# Mutations at an antibody interface with late control gene D protein

The target is late control gene D protein (GPD) from Rhodanobacteraceae: MKLQIEGQSLRVRIGEVELASLLVGQPVVSHTRFTHDMSLSCTLRAVAGAAARFSGPAVAWTIDLPEDSLRAYAATLPSRDGLTFVLESGEGEPLELLFDVDVRDSVRHRRAK

The starting binder is an antibody Fv: VH: QVQLQESGPGLVKPSETLSLTCTVSGFSIHFQRLHWVRQAPGKGLEWLGVIDQDGEPYYNTPFTSRLTISVDTSKNQFSLKLSSVTAADTAVYYCARSDVDALAHWGQGTLVTVSS VL: EIVLTQSPDFQSVTPKEKVTITCRASQSVGSYLHWYQQKPDQSPKLLIKHATTLDSGIPSRFSGSGSGTDFTLTINSLEAEDAATYYCQQSYSDESTFGQGTKLEIK

Predicted structure:
């Protein structure tokens, strides 16, 4: 799992193995330890419904992605771009959540030969 | 709503650099794949290049020596520069955003004429 | 360097007729072929993505078929507003290409 943040944009990129886990109902977890006293975990889940969600405390993120959107997107892989969700962030500008599968990994898994 | 709009000089002299800006609204430009496409008068569509989610450009091979695509995230803009232009570069220039590889969102286009 | 060759270049058609436009790729592009409609003085409009999937809001009289090298755009029961130029585009390669276009006019 690769996480990129700039302003109100959060990009999440995974590989095909992680996507396969996600589509069978297994959460995908990334953990980063910054110091002995500070770490971040990010959990990615496929959920029922049409809306993506971002939740959890500052050090333990949960990102819920609509399962039907993930399956439709997976059927088009390899793709060079992916899904975009606009999430309310309270006041001010919303959070843009961008989700994609690494195109090089998809080519290797789906266009083998 | 998602909108793209091209802007720049409508007239460029031969041998000079054509410079265009695409301003986006209704979405953040960060981590987007953004394309330039052109169309000479009475001719078909020609894909020029793309800038990817990491800011890396990919160009149509005939243009690799003359074309620069870049992004300015602070202005929510991306740009095209085409050096050493000739009359053959006279065209309507479009910016576009892809959605799962298909060009789903297009600007209005801007005509650039290369003439003395 | 994937060349897309469309047929025909031009066709004059009567309303209510079925219209078929073909696109042939110089090498396999899988399902990574998209169709666009362009009316005079307008930007291109996405019709069909990934060879067969109708884009949101596109009338059901449009359909796409094919995979690999041979692709077809079909308009069932042509309407006057369908007078336009149609382009195929491949996204299989890092260098995307368009077909040369097919112009439809109402007879």
């Amino acid at each position: 799992m690769k996480l990129q943040i700039e302003g109100q944009s959060l990009r999440v990129r995974i590989g095909e193995v992680e996507l396969a886990s996600l589509l069978v109902g297994q959460p995908v977890v990334s953990h980063t330890r910054f110091t002995h006293d500070m770490s971040l975990s990010c959990t990615l889940r496929a959920v029922a419904g049409a809306a993506a969600r971002f939740s959890g405390p500052a050090v333990a993120w949960t990102i819920d992605l609509p399962e039907d959107s993930l399956r439709a997107y997976a059927a088009t892989l390899p793709s060079r771009d992916g899904l975009t969700f606009v999430l309310e962030s309270g006041e001010g500008e919303p959070l843009e959540l961008l989700f994609d599968v690494d195109v090089r990994d998809s080519v290797r898994h789906r266009r083998a030969k | 709503q998602v909108q793209l709009q091209e802007s720049g000089p409508g007239l460029v002299k031969p041998s000079e650099t054509l410079s265009l800006t695409c301003t986006v609204s209704g979405f953040s430009i960060h981590f987007q794949r953004l394309h330039w496409v052109r169309q000479a008068p009475g001719k078909g569509l020609e894909w020029l290049g793309v800038i990817d989610q990491d800011g890396e450009p990919y160009y149509n091979t005939p243009f690799t020596s003359r074309l620069t695509i870049s992004v300015d995230t602070s202005k929510n803009q991306f740009s095209l520069k085409l050096s050493s232009v000739t009359a053959a570069d006279t065209a309507v220039y479009y910016c576009a955003r892809s959605d799962v590889d298909a060009l789903a969102h297009w600007g209005q286009g801007t005509l650039v004429t290369v003439s003395s | 360097e994937i060349v897309l060759t469309q047929s025909p270049d031009f066709q004059s058609v009567t309303p209510k007729e079925k219209v078929t436009i073909t696109c042939r790729a110089s090498q396999s592009v899988g399902s990574y072929l998209h169709w666009y409609q362009q009316k005079p003085d307008q930007s291109p409009k996405l019709l069909i993505k990934h060879a067969t999937t109708l884009d949101s809001g596109i009338p059901s009289r449009f359909s796409g078929s094919g995979s690999g090298t041979d692709f077809t755009l079909t308009i069932n029961s042509l309407e006057a507003e369908d007078a336009a130029t149609y382009y195929c585009q491949q996204s299989y390669s890092d260098e995307s290409t368009f077909g040369q276009g097919t112009k439809l006019e109402i007879k």

The site includes a strand surface (Gln4 to Glu6, Ser9 to Arg11, Arg13, Leu83, Thr84, Glu96, Leu98 and Asp100), a loop from Leu77 to Gly82, and the helical residues Tyr73 and Thr76. Binder residues carry H: for the heavy chain or L: for the light chain, and target residues have no prefix. Numbering is sequential along each chain. All structures and binding outcomes are computed rather than measured.

## The CDR3 loops and CDR-L1

The first candidate combines H:valine 100 to leucine, H:aspartate 101 to arginine and L:tyrosine 32 to aspartate, and the likely result is far worse binding. In the baseline, H:Val100 rests against Tyr73 and Thr76, while H:Asp101 and L:Tyr32 hydrogen-bond along the target loop. The mutant cannot be placed reliably. Larger side chains and altered charges may disrupt this close fit, but no single mutation can be blamed. The starting design remains the baseline.

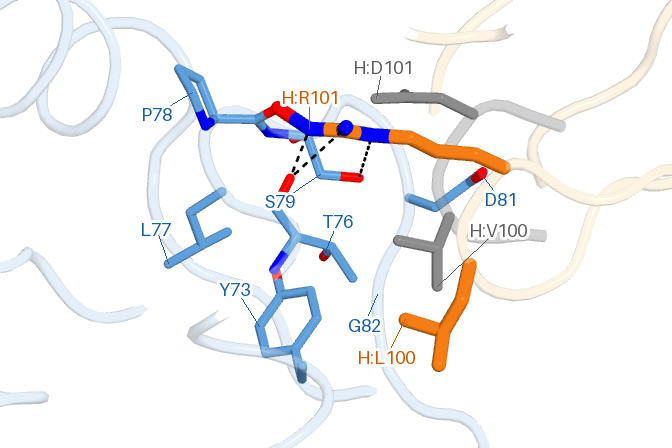
H:aspartate 101 to arginine and H:valine 100 to leucine near Tyr73, Thr76, Ser79 and Asp81, with old side chains gray, new ones orange and target residues blue. These views use one predicted model apiece and draw its polar contacts as dashes; the description keeps to bonds found in a majority of the models.

In a word, the prediction for L:serine 93 to glutamine is worse. Either side chain only grazes Arg80, so local contacts do not explain the result. Elsewhere, H:Asp54 gains a salt bridge to Arg13, but heavy-chain packing on Ser9, Tyr73 and Leu98 is reduced. The mutation is dropped.

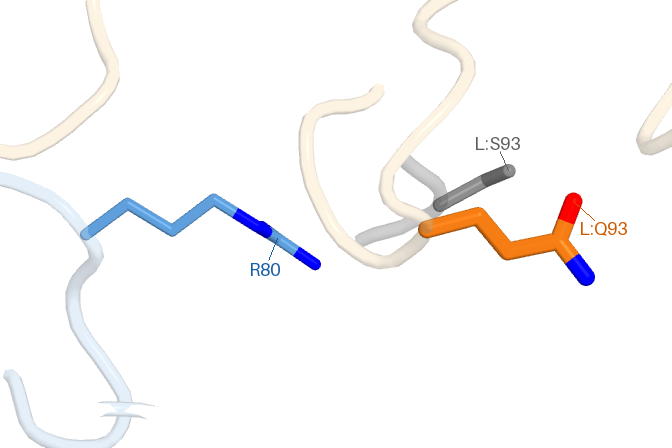
L:serine 93 to glutamine beside Arg80.

## The strand surface and surrounding loops

For H:phenylalanine 31 to tryptophan, the prediction is sharply reduced binding. H:Phe31 lies across Gln4, Ile5, Glu6, Ser9, Arg11 and Leu98, whereas the tryptophan variant has no dependable bound arrangement. The larger indole probably does not fit the space that the phenyl ring fills. Phenylalanine stays.

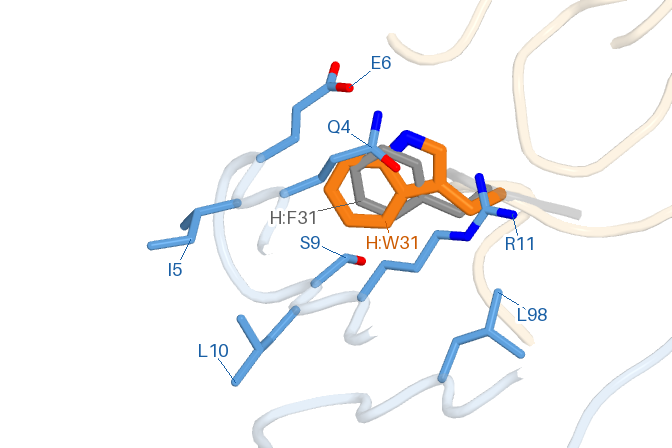
H:phenylalanine 31 to tryptophan among Gln4, Ile5, Glu6, Ser9, Arg11 and Leu98.

Introducing H:aspartate 54 to glutamate with H:aspartate 99 to glutamate increases predicted affinity. H:Asp54 hydrogen-bonds to Gln4 and pairs with Arg11; the longer H:Glu54 gives up Gln4 and forms salt bridges with Arg11 and Arg13. Either acid at H:99 only brushes the target loop. Extra reach toward the arginines is a plausible cause, although neither mutation is tested alone. Both enter the baseline.

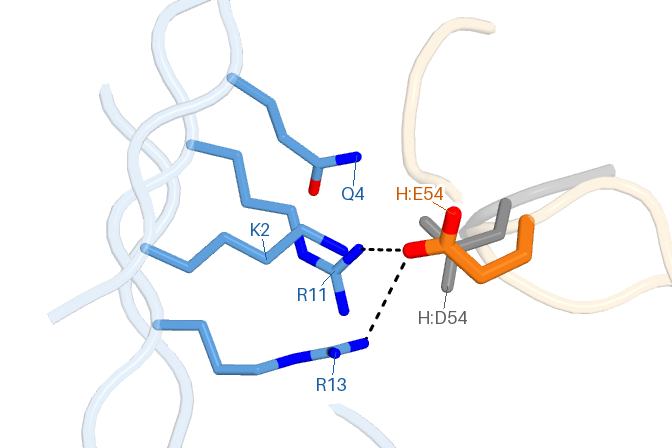
H:aspartate 54 to glutamate near Gln4, Arg11 and Arg13.

For binding, the combination of H:glutamine 53 to valine, H:serine 98 to lysine and L:tyrosine 92 to glutamine is predicted to be highly detrimental. In the baseline, H:Gln53 hydrogen-bonds to the Arg80 backbone, H:Ser98 to Asp81, and the L:Tyr92 backbone to Arg80. No credible complex emerges for the mutant. Valine lacks a polar group, and lysine may be too long for the serine's space despite complementing Asp81 in charge. None is kept.

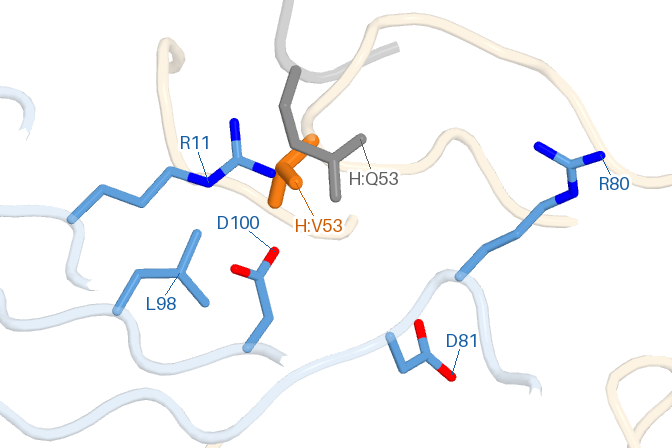
H:glutamine 53 to valine near Arg11, Arg80 and Asp81.

The result for H:glutamine 32 to histidine is likely better binding. Glutamine scarcely reaches Glu96 and Leu98, whereas histidine hydrogen-bonds to Glu96 and packs against Thr84 and Leu98. A flat ring with polar nitrogens appears to suit this junction of acidic and nonpolar surface. H:His32 joins the baseline.

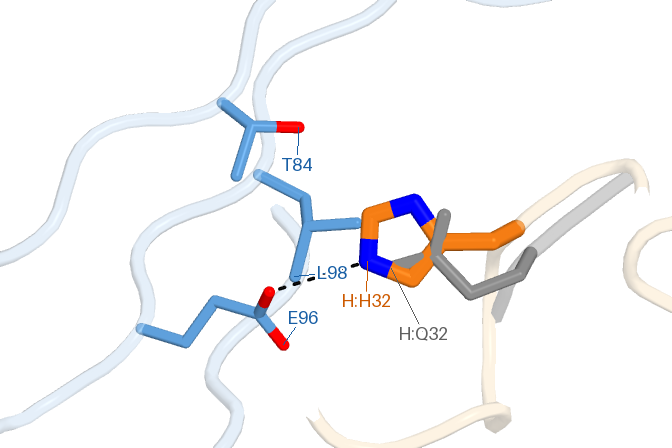
H:glutamine 32 to histidine beside Thr84, Glu96 and Leu98.

Taken together, H:serine 28 to threonine, H:histidine 30 to serine and L:valine 29 to isoleucine can be summed up as better in the prediction. H:Ser28 has only marginal contact in this baseline. H:Thr28, with its added methyl group, packs against Glu6 and Ser9, hydrogen-bonds to Ser9 and bonds to Glu96 through its backbone. H:Ser30 replaces histidine's packing on Glu6 with a hydrogen bond, while L:Ile29 makes no lasting contact. The CDR-H1 gains may outweigh the loss of the H:Glu54 bridge to Arg11 in this model. All three mutations carry forward.

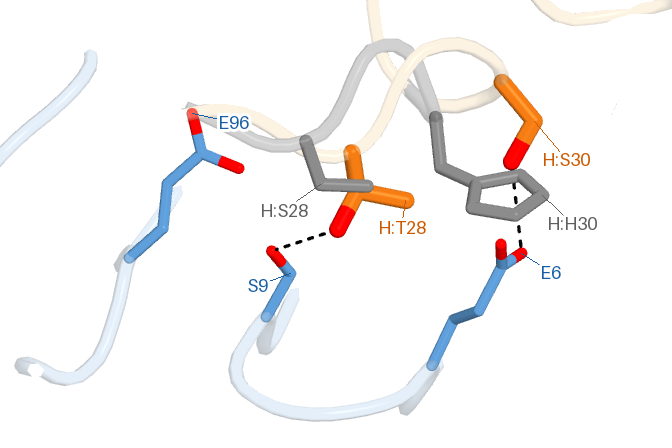
H:serine 28 to threonine and H:histidine 30 to serine near Glu6, Ser9 and Glu96.

## The margins of the interface

For H:isoleucine 29 to valine, L:threonine 52 to serine and L:glutamate 95 to leucine, the prediction is enhanced binding. None of these positions holds a steady contact before or after. H:Phe31 gains packing on Ile5 and H:Arg33 loses a salt bridge to Asp81, which suggests an indirect effect on loop shape without explaining the gain. This candidate becomes the baseline.

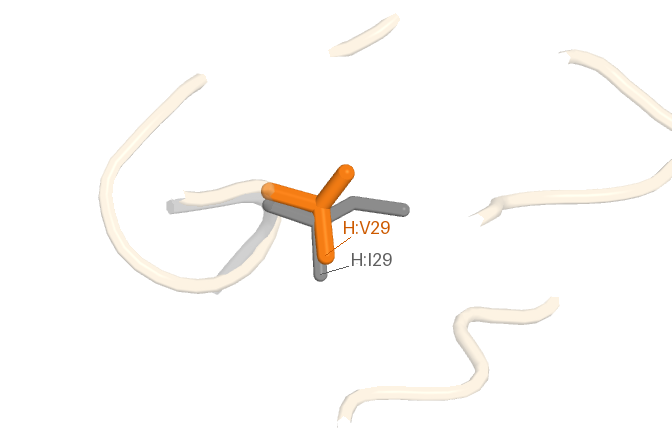
H:isoleucine 29 to valine, with no target residue close enough to show.

Introducing H:glycine 26 to arginine with H:glutamate 54 to arginine leaves predicted affinity about unchanged. H:Glu54 pairs with both Arg11 and Arg13 in the current baseline; H:Arg54 loses those bridges and approaches the like-charged Arg104. H:Arg26, however, gains a salt bridge to Glu88, so the effects may cancel. The baseline stands.

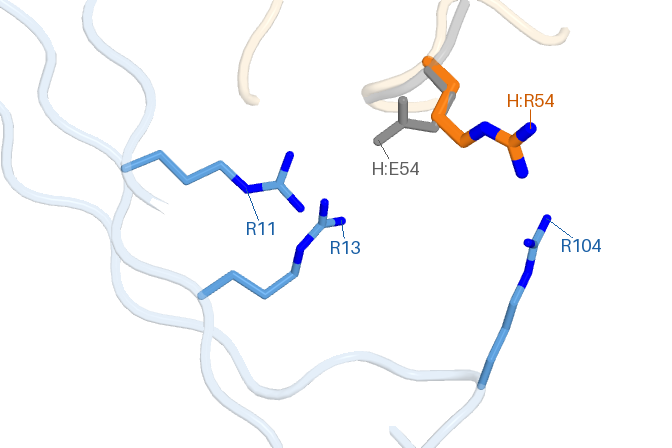
H:glutamate 54 to arginine near Arg11, Arg13 and Arg104.

For binding, the set of H:threonine 28 to serine, H:glycine 55 to lysine and L:aspartate 94 to glutamate is predicted to be roughly neutral. H:Ser28 keeps the backbone bond to Glu96 but loses the contacts with Glu6 and Ser9. H:Lys55 may compensate by pairing with Glu6, and either acid at L:94 pairs with Arg80. The set is not adopted.

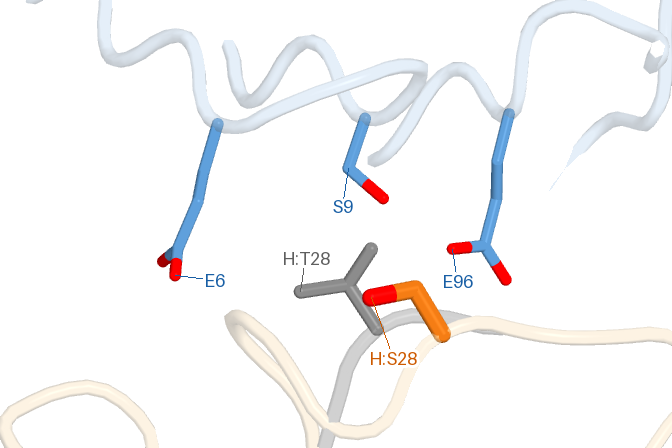
H:threonine 28 to serine near Glu6, Ser9 and Glu96.

## Polar contacts along the target loop and strands

With H:glycine 26 to lysine, H:glutamine 53 to leucine and L:tyrosine 92 to aspartate, the short answer is likely worse binding. H:Lys26, like glycine, hardly engages Glu96. H:Leu53 still packs against Arg11 but loses the hydrogen bond to the Arg80 backbone. That loss, with reduced packing by H:Phe31 and H:His32, may outweigh a new salt bridge from L:Asp92 to Arg111. The baseline is retained.

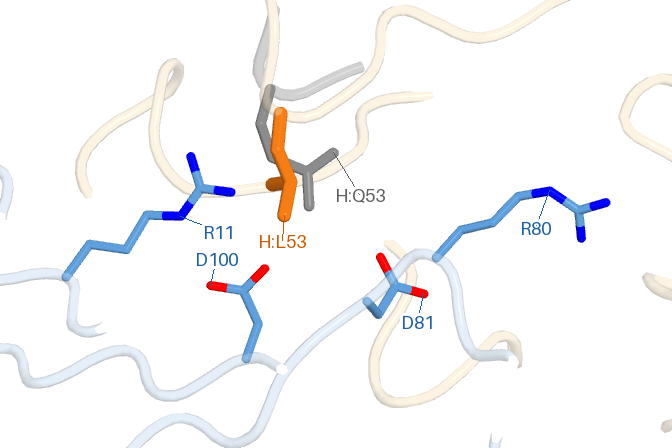
H:glutamine 53 to leucine near Arg11, Arg80, Asp81 and Asp100.

The one-word prediction for reverting H:histidine 32 to glutamine is worse. The hydrogen bond to Glu96 and the packing on Leu98 fade to glancing contacts, and H:Arg97 loses its salt bridge to Glu96. This mirrors the forward mutation and supports a direct role for the ring. Histidine stays.

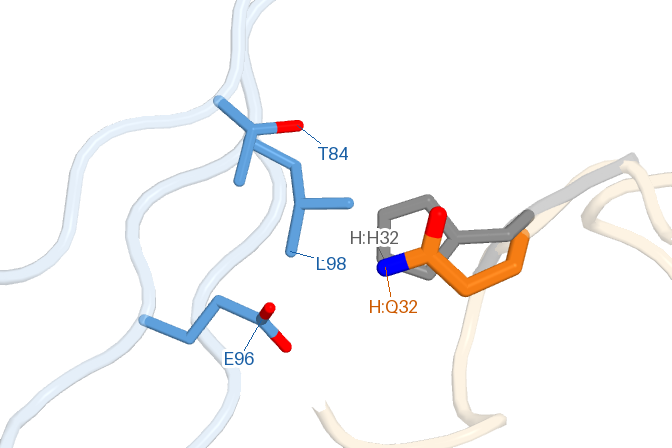
H:histidine 32 to glutamine beside Thr84, Glu96 and Leu98.

For H:glutamate 99 to tyrosine, L:tyrosine 32 to phenylalanine and L:tyrosine 92 to glutamine, the prediction is reduced binding. H:Tyr99 trades a hydrogen bond to the Thr84 backbone for packing on Leu83 and Thr84. L:Phe32 still rests on Pro78 but, lacking the hydroxyl, loses bonds to the Thr76 and Pro78 backbone. L:Gln92 preserves the main-chain bond to Arg80. Packing seems a poor substitute for the lost polar contacts, and the candidate is set aside.

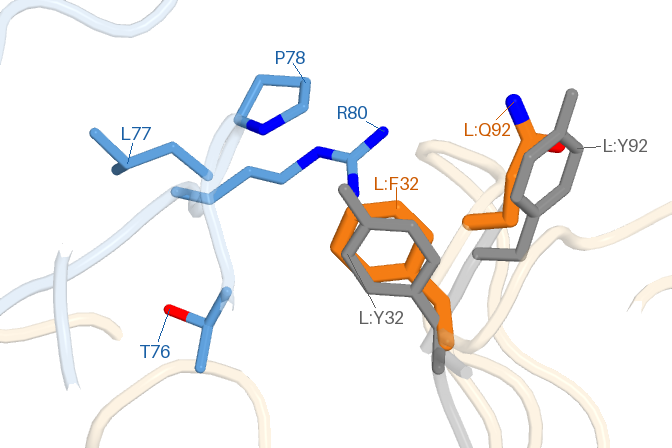
L:tyrosine 32 to phenylalanine and L:tyrosine 92 to glutamine near Thr76, Leu77, Pro78 and Arg80.

Introducing H:arginine 33 to histidine, H:valine 100 to threonine and L:histidine 50 to asparagine greatly decreases predicted affinity. H:His33 keeps its packing, removes a like charge near Arg80 and hydrogen-bonds to Asp81, while L:Asn50 still meets Thr76. The clearest loss is at H:Thr100, which gives up valine's packing on Tyr73, Thr76 and Gly82 and its backbone bond to Asp81. A hydroxyl may be poorly tolerated there, although this mutation is not isolated. All three are dropped.

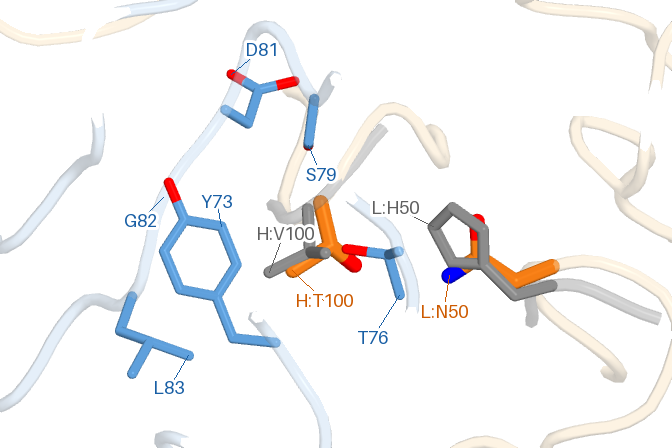
H:valine 100 to threonine and L:histidine 50 to asparagine near Tyr73, Thr76, Asp81 and Gly82.

For binding, H:serine 30 to aspartate is predicted to be detrimental. Serine hydrogen-bonds to Glu6, whereas aspartate places a negative charge beside it. Repulsion is the likely cause, and serine stays.

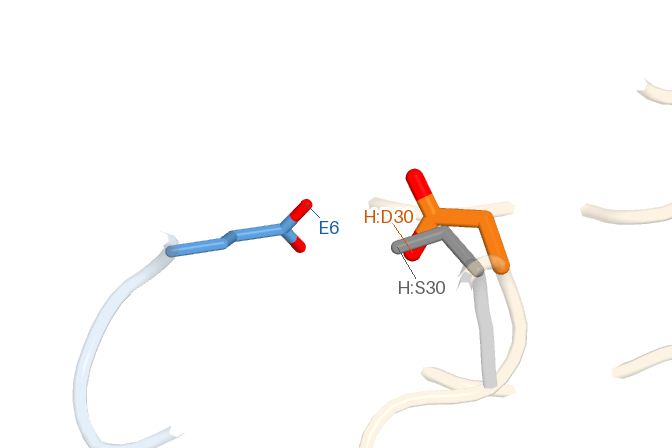
H:serine 30 to aspartate beside Glu6.

## The whole interface

The best design is the eighth candidate: VH: QVQLQESGPGLVKPSETLSLTCTVSGFTVSFHRLHWVRQAPGKGLEWLGVIDQEGEPYYNTPFTSRLTISVDTSKNQFSLKLSSVTAADTAVYYCARSEVDALAHWGQGTLVTVSS VL: EIVLTQSPDFQSVTPKEKVTITCRASQSIGSYLHWYQQKPDQSPKLLIKHASTLDSGIPSRFSGSGSGTDFTLTINSLEAEDAATYYCQQSYSDLSTFGQGTKLEIK

It differs from the start by H:Thr28, H:Val29, H:Ser30, H:His32, H:Glu54, H:Glu99, L:Ile29, L:Ser52 and L:Leu95. Its interface is modelled with confidence, and its predicted binding is far better than that of the starting design.

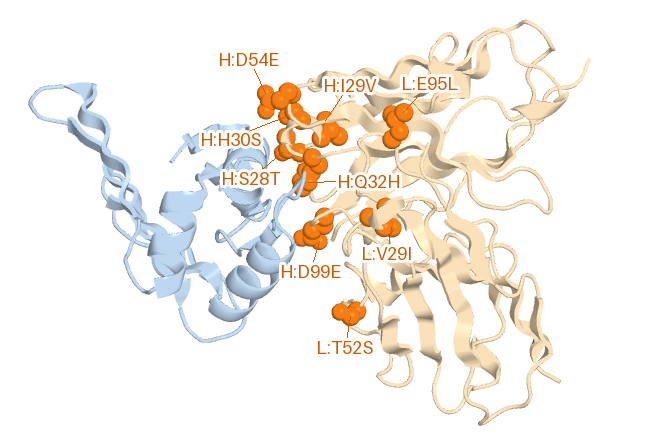
The final complex, with the target pale blue, the binder pale orange and side chains that differ from the start as orange spheres.

On the strand surface, the predictions favor phenylalanine at H:31, histidine at H:32 and a small, neutral hydrogen-bond donor at H:30, each supported by a single mutation. Combined mutations suggest threonine at H:28 and glutamate at H:54 facing Arg11 and Arg13, although each can be replaced at little net cost in candidates that gain a salt bridge elsewhere.

Around the target loop and helix, where the evidence comes from combined mutations, the predictions favor a compact nonpolar side chain at H:100 and an acid at L:94 facing Arg80. They also favor keeping the hydrogen bonds of H:Gln53, H:Ser98, H:Glu99, H:Asp101 and L:Tyr32, many of which reach the target backbone. They disfavor a larger ring at H:31, a negative charge beside Glu6, long basic side chains at H:98 or H:101, and the exchange of backbone-binding polar groups for nonpolar ones.